# Antibody swaps against ribonuclease P protein component 1

The target is ribonuclease P protein component 1 from Nitrososphaerota: MKTLEMPLCEIIGLETRISYSKNKQLVGLNGRTILETRNMLLIKTKDGKKEIPKSICEFVFYHNEKEVKINGSDLLKRSHERMENLS

The starting antibody Fv, with heavy (HC) and light (LC) variable domains each numbered sequentially: VH: QVQLQQPGAELVKPGASVKLSCKASGYTFTDYLMHWVKQRPGRGLEWIGRIAPGSGYIAYNEKFKSKATLTVDKPSSTAYMALSSLTSADSAVYYCARLGISKNSESNYWGQGTTLTVSS VL: QAVVTQESALTTSPGETVTLTCRSSTGAVEDLHYTNWVQEKPDHLFTGLIGGTSNRVPGVPARFSGSLIGDKAALTITGGQTEDEAIYFCALLDVTEFVFGGGTKLTVL

Co-folded model of the target and the binder:
């Protein structure tokens, strides 16, 4: 489990894959996270930029080439707010 | 130290298949993606694809999807690339590599390359 | 798909600083392209120099540095040496797939 390490690390710029979603059309989407809001990730794909709801997805991030699986509900809030939850 | 060991050469006939190997050492094999790259004179370097040895997830360059199949053997820390229906266009040097894909990555390690010759 | 362009050849002298560049047909090279630089010597001896735009691979001499300069990725060799004569490739991560430049032949006279 890598969840605790991710709140201390910036997810912007990481390669991102959607491994699960309640919206089945999103599963398998692969790109790079370029922006984050409270509830959304903006993922740049080959077909353009996609706004992805965090709460309905499970993500795989590639951090230092390692796969890190994170439930999108654990990413609600921006990175600053997530760091408060670690304390 | 990180080492990626590949056989130096393979000679095969058109229409056959070949399985190229890349034995990793000096690091935890399942923690890092393994990339494959093709080099032909005058054609530069082409990225074929990559495999995550831990999960088995594979991403291919669309150009190579019907030609290449990536696998791993975790116990031996060995990555494989199978090439099918070989033609003279498949004659090239093939590398395995660990490449940096994030901000703080220092990965950039290459195997010696395997020279594949497809000849009648 | 992006086309990645490098100088075909450059010449330098021992002790001189030389900068190799790597540009993309689709726009400026940015941090998100995580440029990798690799050195090729005879016979197909590949040595990784830089990963993630600027991160020197452990054991690579300090004279090699990676950066972004203007709209391009750059490999700078500060105080080049005769053994630096080689072909240098860059690779840009175009979203999820690497695209390689054509390589720069560096001659050290």
């Amino acid at each position: 489990m890598k969840t605790l390490e991710m709140p201390l690390c910036e997810i912007i710029g990481l390669e991102t894959r959607i491994s699960y979603s309640k919206n089945k059309q999103l599963v398998g989407l692969n790109g790079r996270t370029i922006l984050e809001t409270r509830n959304m990730l903006l993922i740049k794909t080959k077909d353009g930029k996609k706004e992805i709801p965090k709460s309905i997805c499970e993500f795989v991030f590639y951090h230092n080439e390692k796969e890190v699986k994170i439930n999108g509900s654990d990413l609600l809030k921006r990175s600053h707010e997530r760091m408060e939850n670690l304390s | 130290q990180v080492q990626l060991q590949q056989p130096g050469a393979e000679l095969v006939k058109p229409g056959a298949s070949v399985k190229l190997s890349c034995k990793a050492s000096g690091y935890t094999f399942t923690d890092y993606l393994m990339h494959w790259v093709k080099q032909r004179p005058g054609r530069g370097l082409e990225w074929i694809g990559r495999i995550a040895p831990g999960s088995g997830y594979i991403a291919y360059n669309e150009k190579f999807k019907s030609k290449a199949t990536l696998t791993v053997d975790k116990p031996s820390s060995t990555a494989y690339m199978a090439l099918s229906s070989l033609t003279s266009a498949d004659s090239a040097v093939y590398y395995c590599a660990r490449l940096g894909i994030s901000k703080n990555s220092e990965s950039n390690y290459w195997g010696q390359g395997t020279t594949l010759t497809v000849s009648s | 798909q992006a086309v990645v362009t490098q100088e075909s050849a450059l010449t330098t002298s021992p002790g001189e600083t030389v900068t190799l560049t790597c540009r993309s047909s689709t726009g400026a090279v940015e941090d998100l392209h995580y440029t990798n630089w690799v050195q090729e010597k005879p016979d197909h001896l590949f040595t990784g120099l830089i990963g993630g735009t600027s991160n020197r691979v452990p054991g690579v001499p300090a004279r090699f540095s990676g950066s972004l300069i203007g709209d391009k990725a750059a490999l700078t060799i500060t105080g080049g040496q005769t053994e630096d004569e080689a072909i240098y490739f860059c690779a840009l991560l175009d979203v999820t797939e690497f695209v390689f430049g054509g390589g720069t032949k560096l001659t050290v006279l």

All structures and binding effects here are computed rather than measured, so they may be mistaken.

## HC L33F/R50L

The template, meaning the best design so far, is initially the starting Fv. How does it respond to HC L33F/R50L?

Prediction: This mutant is predicted to diminish binding sharply. In the template, HC L33 (CDR-H1) rests against target Y62, and HC R50 (CDR-H2) forms a salt bridge with target E15. Leucine cannot pair with that charge, and phenylalanine may crowd Y62, but the mutant gives no reliable structure to check either idea.

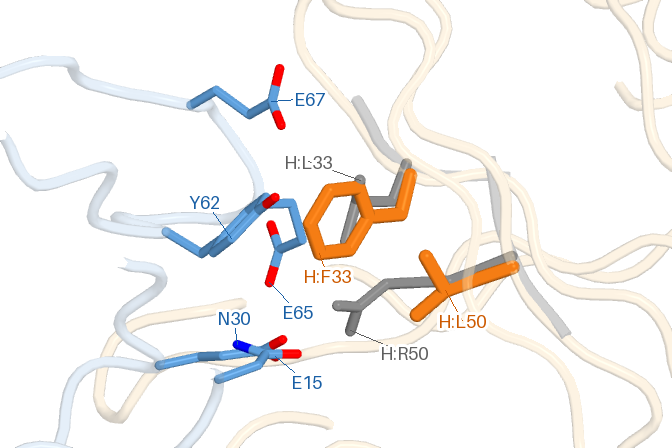
HC L33F/R50L laid onto the template's pose near target E15 and Y62, with old side chains gray, new ones orange and target residues blue. Dashes in these pictures mark polar contacts in a single prediction; the text follows the consensus of the predictions, so the two can differ.

## HC S102A

What follows from HC S102A in CDR-H3?

Prediction: Binding is predicted to diminish greatly. The serine hydrogen-bonds to both the backbone and side chain of target N64, while the alanine mutant cannot be placed with confidence. Since only a hydroxyl is removed, that group probably helps anchor the loop.

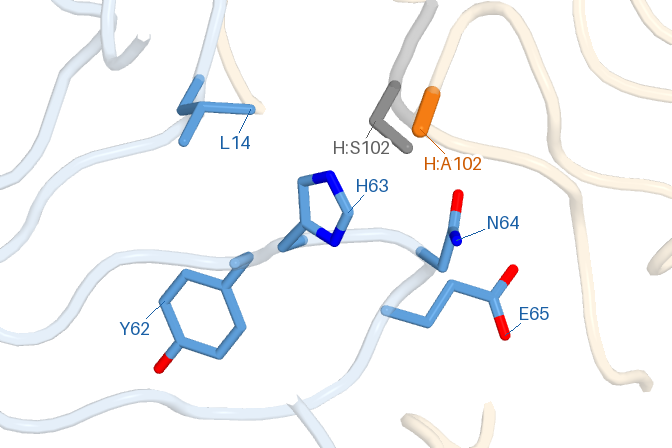
HC S102A beside target H63, N64 and E65.

## HC R50N/LC T96W

How does the pair HC R50N/LC T96W fare?

Prediction: A steep drop in binding is predicted, and the mutant's placement is uncertain. Asparagine is too short and lacks the charge to reproduce HC R50's salt bridge with target E15. Tryptophan replaces a CDR-L3 threonine lying against target E15, N30 and G31. Losing the arginine again is a plausible cause, though neither swap is isolated.

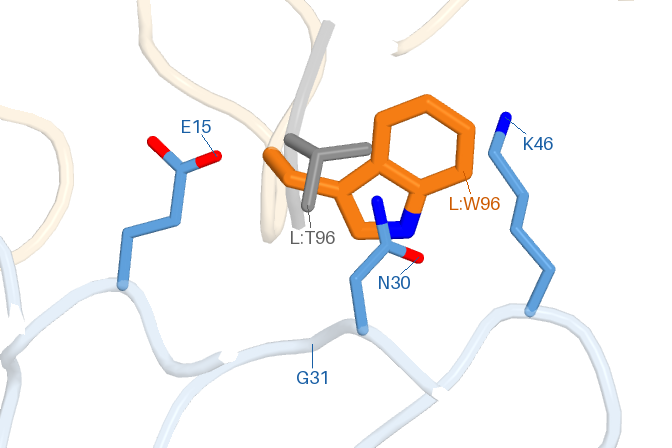
LC T96W near target E15, N30, G31 and K46.

## HC Y57E/LC T96D

What happens when HC Y57E/LC T96D introduces two acids?

Prediction: The swaps are predicted to diminish binding severely, leaving no dependable model of the complex. HC Y57 in CDR-H2 lies against target R17, and glutamate gives up that aromatic surface despite offering a complementary charge. Aspartate at LC 96 may also be repelled by neighboring target E15.

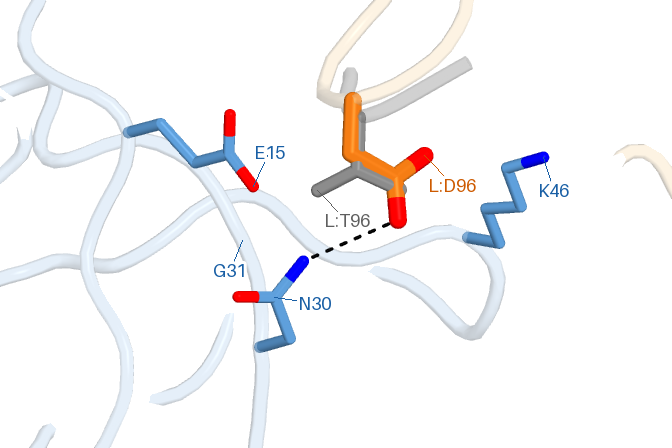
LC T96D near target E15, N30, G31 and K46.

## HC Y57R/S102V

Where does HC Y57R/S102V leave binding?

Prediction: It is predicted to fall far below the template's, again without a trustworthy structure. Arginine would set a positive charge beside target R17, and valine lacks the hydroxyl that bonds to target N64. The earlier alanine mutant suggests that losing this hydroxyl could be enough by itself.

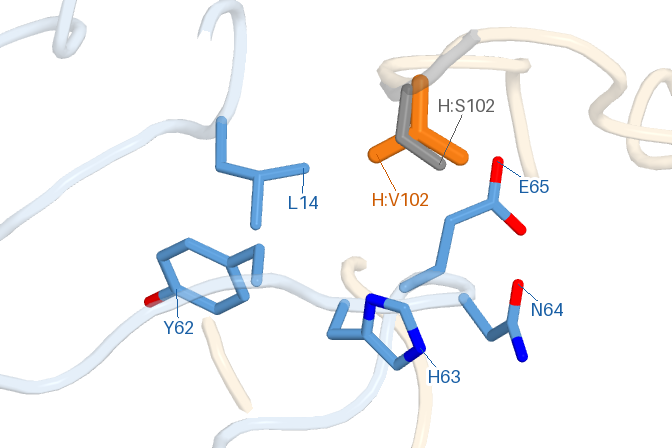
HC S102V beside target H63, N64 and E65.

## HC D31Y

Does HC D31Y in CDR-H1 make a difference?

Prediction: Binding is predicted to stay about the same. Tyrosine leans on target K66 just as aspartate does, so a negative charge seems dispensable here. The template keeps its aspartate.

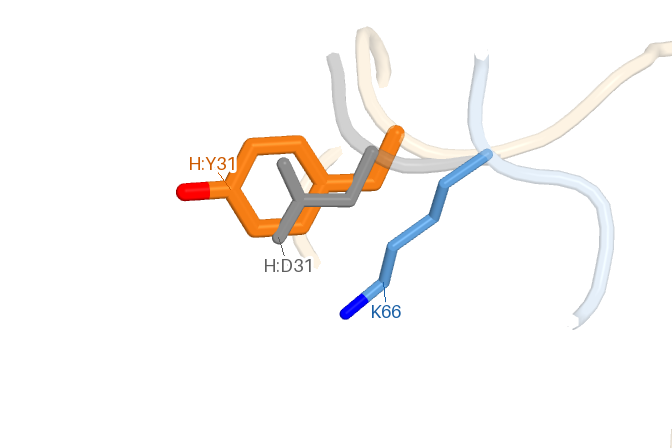
HC D31Y next to target K66.

## HC G100A/S107N

What do the CDR-H3 swaps HC G100A/S107N do?

Prediction: They are predicted to boost binding, and this mutant becomes the template. HC 100 only grazes target E65 before and after, whereas the longer asparagine at HC 107 turns a glancing contact with E65 into a close one. The HC I101 backbone gains a hydrogen bond to target R32, while HC S102 loses its bond to the side chain of target N64. Asparagine's reach and alanine's stiffer backbone could both contribute.

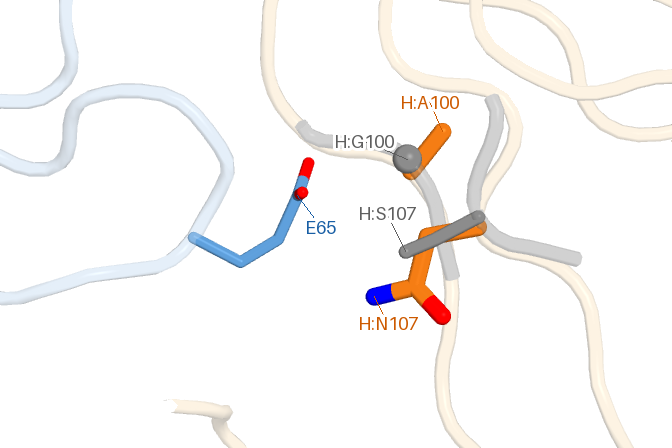
HC G100A/S107N around target E65.

## HC D31G/LC L32V

How does the new template take HC D31G/LC L32V?

Prediction: Here the computed effect is to diminish binding. Glycine retains only faint contact with target E65 and K66. In CDR-L1, valine gives up leucine's packing on target G13 and just brushes target R32. The bond from HC I101 to R32 also disappears. Both shorter residues probably cover too little surface, though their shares are unknown.

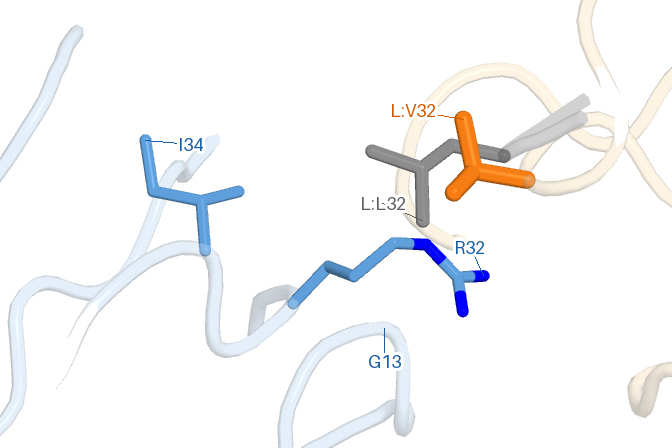
LC L32V near target G13, R32 and I34.

## HC A100N/LC Y34K

What is the effect of HC A100N/LC Y34K?

Prediction: Little change in binding is expected, so the template stands. HC 100 remains marginal to target E65. In CDR-L1, lysine keeps tyrosine's contact with target R32 but brings a like charge close and loses the hydrogen bond to the target G13 backbone. LC L32 and V95 also lose contact with target G13 and K44, respectively. A new hydrogen bond from HC Y57 to target N30 may partly compensate.

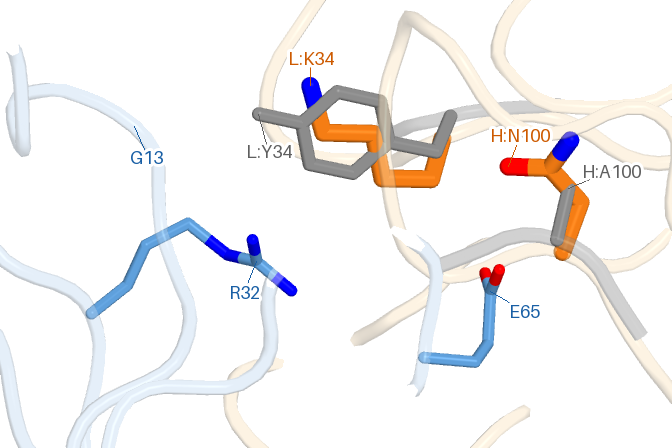
LC Y34K and HC A100N with target G13, R32 and E65.

## HC A52H/S102L

What becomes of binding with HC A52H/S102L?

Prediction: This pair is predicted to diminish it drastically, and no convincing complex emerges. HC A52 in CDR-H2 sits against target E67, where histidine may not fit. HC S102 now bonds to target E65 as well as the N64 backbone, and leucine, like alanine and valine, has no hydroxyl to offer.

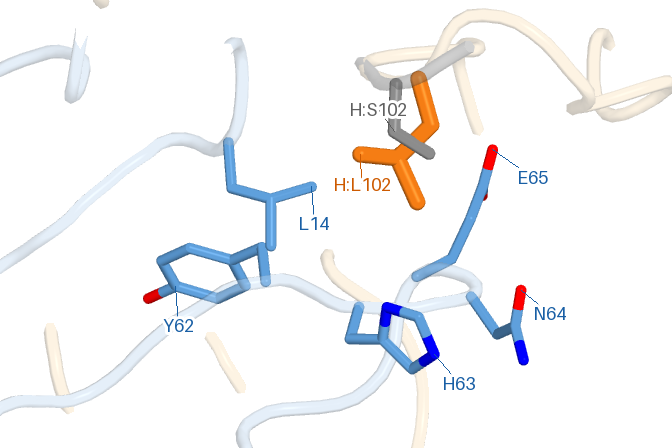
HC S102L beside target H63, N64 and E65.

## HC G54I

What comes of HC G54I in CDR-H2?

Prediction: Predicted binding holds roughly level, and the swap is not kept. Glycine makes no consistent contact, while isoleucine reaches target E67. A hydrophobic group may gain little from touching a charged surface residue.

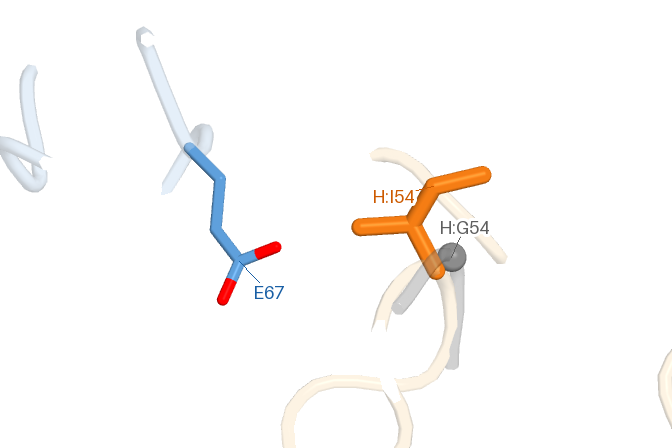
HC G54I next to target E67.

## HC Y32Q

How does HC Y32Q in CDR-H1 compare with the template?

Prediction: Glutamine is predicted to boost binding and is carried forward. The template's tyrosine only skims target N64, E65 and K66, and glutamine skims just N64 and E65. These contacts do not explain the gain, although a flexible amide might suit this polar loop better than a ring.

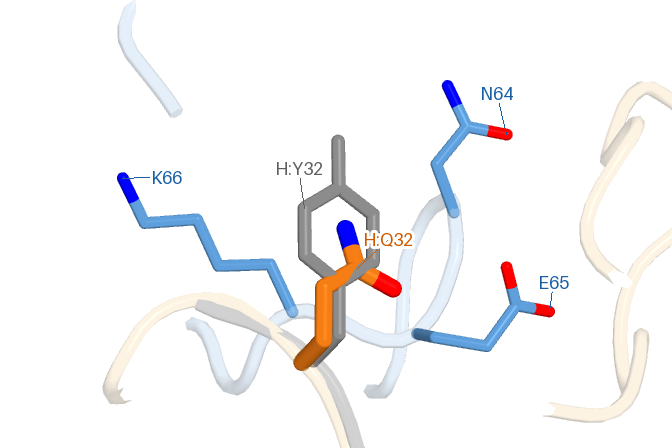
HC Y32Q near target N64, E65 and K66.

## LC Y34I/T96Y

What results from LC Y34I/T96Y?

Prediction: A boost in binding is predicted, and both swaps join the template. Isoleucine drops the hydrogen bond to the target G13 backbone and keeps only slight contact with target R32. At LC 96, tyrosine trades threonine's contact with target E15 for K46 while staying against N30, and LC V95 also reaches K46.

HC S102 gains a bond to the target Y62 backbone and loses its side-chain bond to E65, while LC L93 loosens from target R32. A ring lying along the lysine's hydrocarbon stem could help, but neither swap is tested alone.

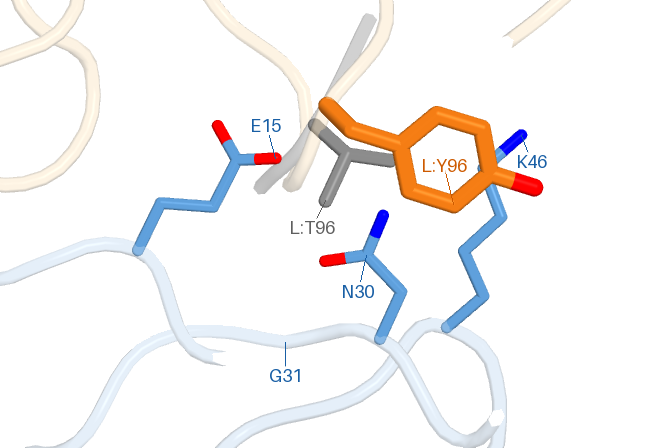
LC T96Y among target E15, N30, G31 and K46.

## HC L99I/LC L93A

Does HC L99I/LC L93A shift the balance?

Prediction: The mutant is predicted to leave binding essentially unchanged and is set aside. HC 99 in CDR-H3 hardly meets target E65 as either residue. In CDR-L3, alanine loses a faint contact with target E15 and keeps one with R32, while LC L32 picks up target I34. Both swapped positions appear peripheral.

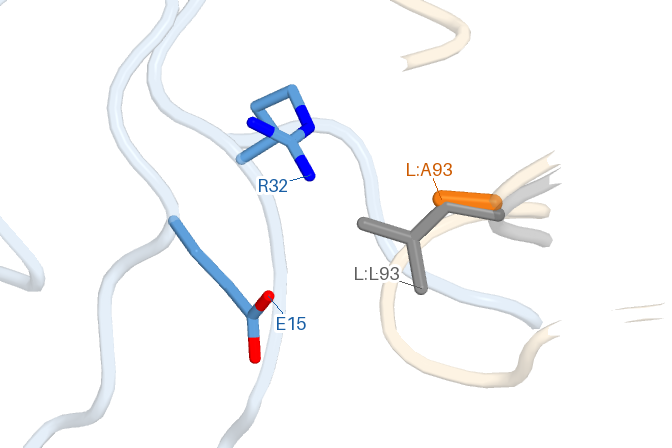
LC L93A near target E15 and R32.

## HC I101L/N107G

How does CDR-H3 respond to HC I101L/N107G?

Prediction: The swaps are predicted to diminish binding by a wide margin. Leucine preserves the backbone bonds to target R32 and E65 and still touches E65, but loses isoleucine's packing against target E15 and Y62. Glycine surrenders asparagine's hydrogen bond and close fit to E65, and HC S102 lets go of the Y62 backbone. Both isoleucine's shape and asparagine's amide may matter.

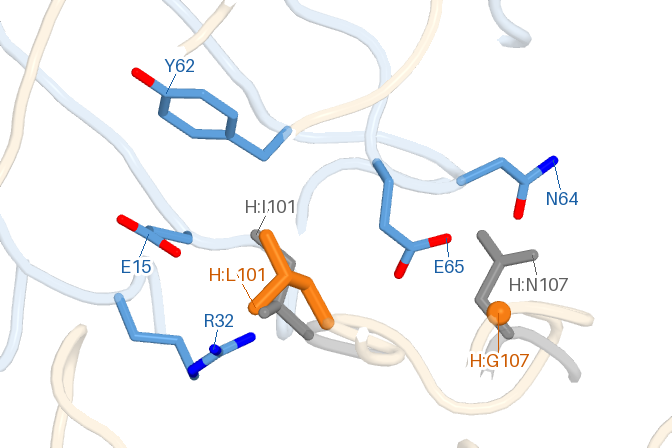
HC I101L/N107G with target E15, R32, Y62 and E65.

## LC Y96R

What does LC Y96R do to the template?

Prediction: No appreciable change in binding is predicted, so tyrosine stays. Arginine holds the contact with target N30 but not K46. This suggests that neither the ring nor its contact with K46 is essential.

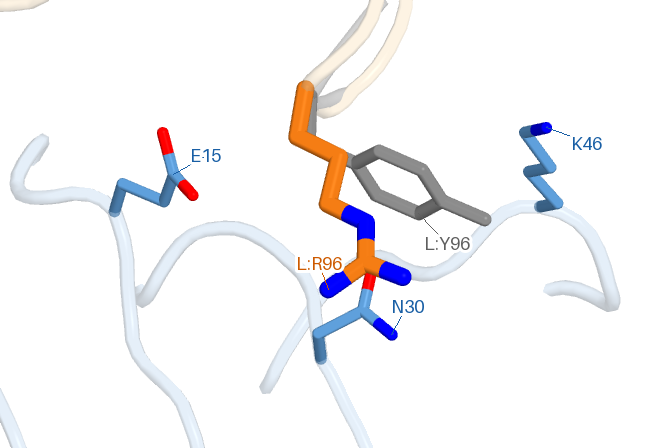
LC Y96R near target E15, N30 and K46.

## HC Q32N/I101Q

How does the HC Q32N/I101Q mutant perform?

Prediction: It is expected to diminish binding and is not adopted. Asparagine at HC 32 loses a light touch on target N64. Glutamine at HC 101 hydrogen-bonds to target E15 and keeps its E65 contacts, but gives up packing on E15 and Y62 and the backbone bond to target R32. HC S102 settles against target N64. As with leucine, lost packing at HC 101 is a plausible cause, though the accompanying swap could contribute.

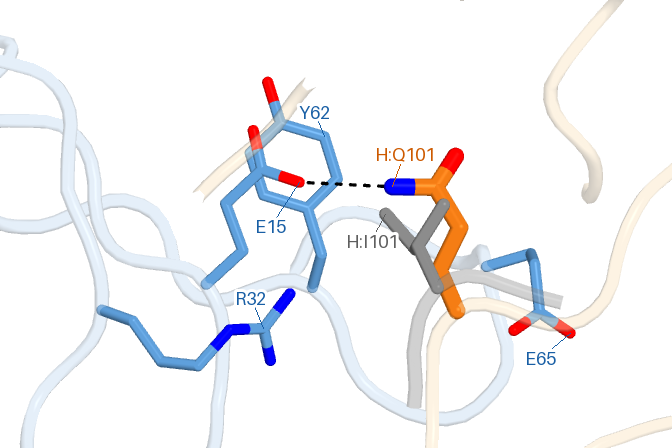
HC I101Q among target E15, R32, Y62 and E65.

## The resulting design

The best design carries HC Y32Q/G100A/S107N and LC Y34I/T96Y. It is predicted to bind far better than the starting Fv, with moderate confidence in the modelled interface.

Its sequence is: VH: QVQLQQPGAELVKPGASVKLSCKASGYTFTDQLMHWVKQRPGRGLEWIGRIAPGSGYIAYNEKFKSKATLTVDKPSSTAYMALSSLTSADSAVYYCARLAISKNSENNYWGQGTTLTVSS VL: QAVVTQESALTTSPGETVTLTCRSSTGAVEDLHITNWVQEKPDHLFTGLIGGTSNRVPGVPARFSGSLIGDKAALTITGGQTEDEAIYFCALLDVYEFVFGGGTKLTVL

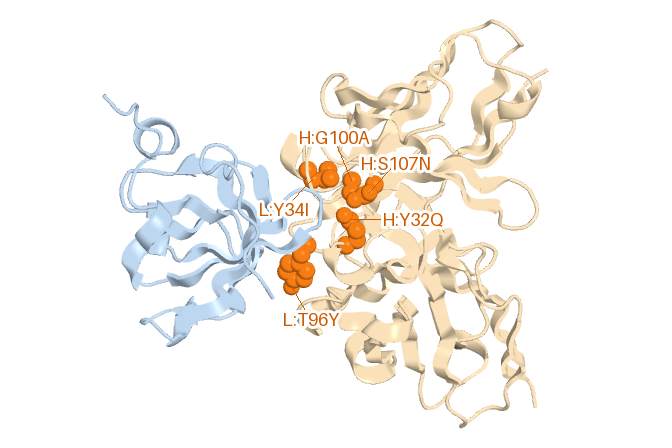
The whole final complex, with the target pale blue, the binder pale orange and side chains that differ from the start as orange spheres.

## What this target wants

The predictions favor a CDR-H3 that grips target Y62 to E65 through close packing and hydrogen bonds. The clearest preference is for serine at HC 102, whose hydroxyl meets the target backbone. Evidence from paired swaps supports isoleucine at HC 101, against target E15, Y62 and E65, and asparagine at HC 107, bonded to E65.

Around this core, the models favor keeping the positive HC R50 opposite target E15, the aromatic HC Y57 against target R17, HC L33 against target Y62 and the small HC A52 beside target E67, although none is varied alone. Glutamine is preferred over tyrosine at HC 32. LC 96 accepts tyrosine or arginine against target N30, and HC 31 accepts aspartate or tyrosine against target K66.

The predictions argue against nonpolar residues at HC 102, loss of the charge at HC 50, charged replacements at HC 57, and shortening HC 31 and LC 32 together. An acid at LC 96, close to target E15, is also suspect, while hydrophobic bulk at HC 54 brings no predicted benefit.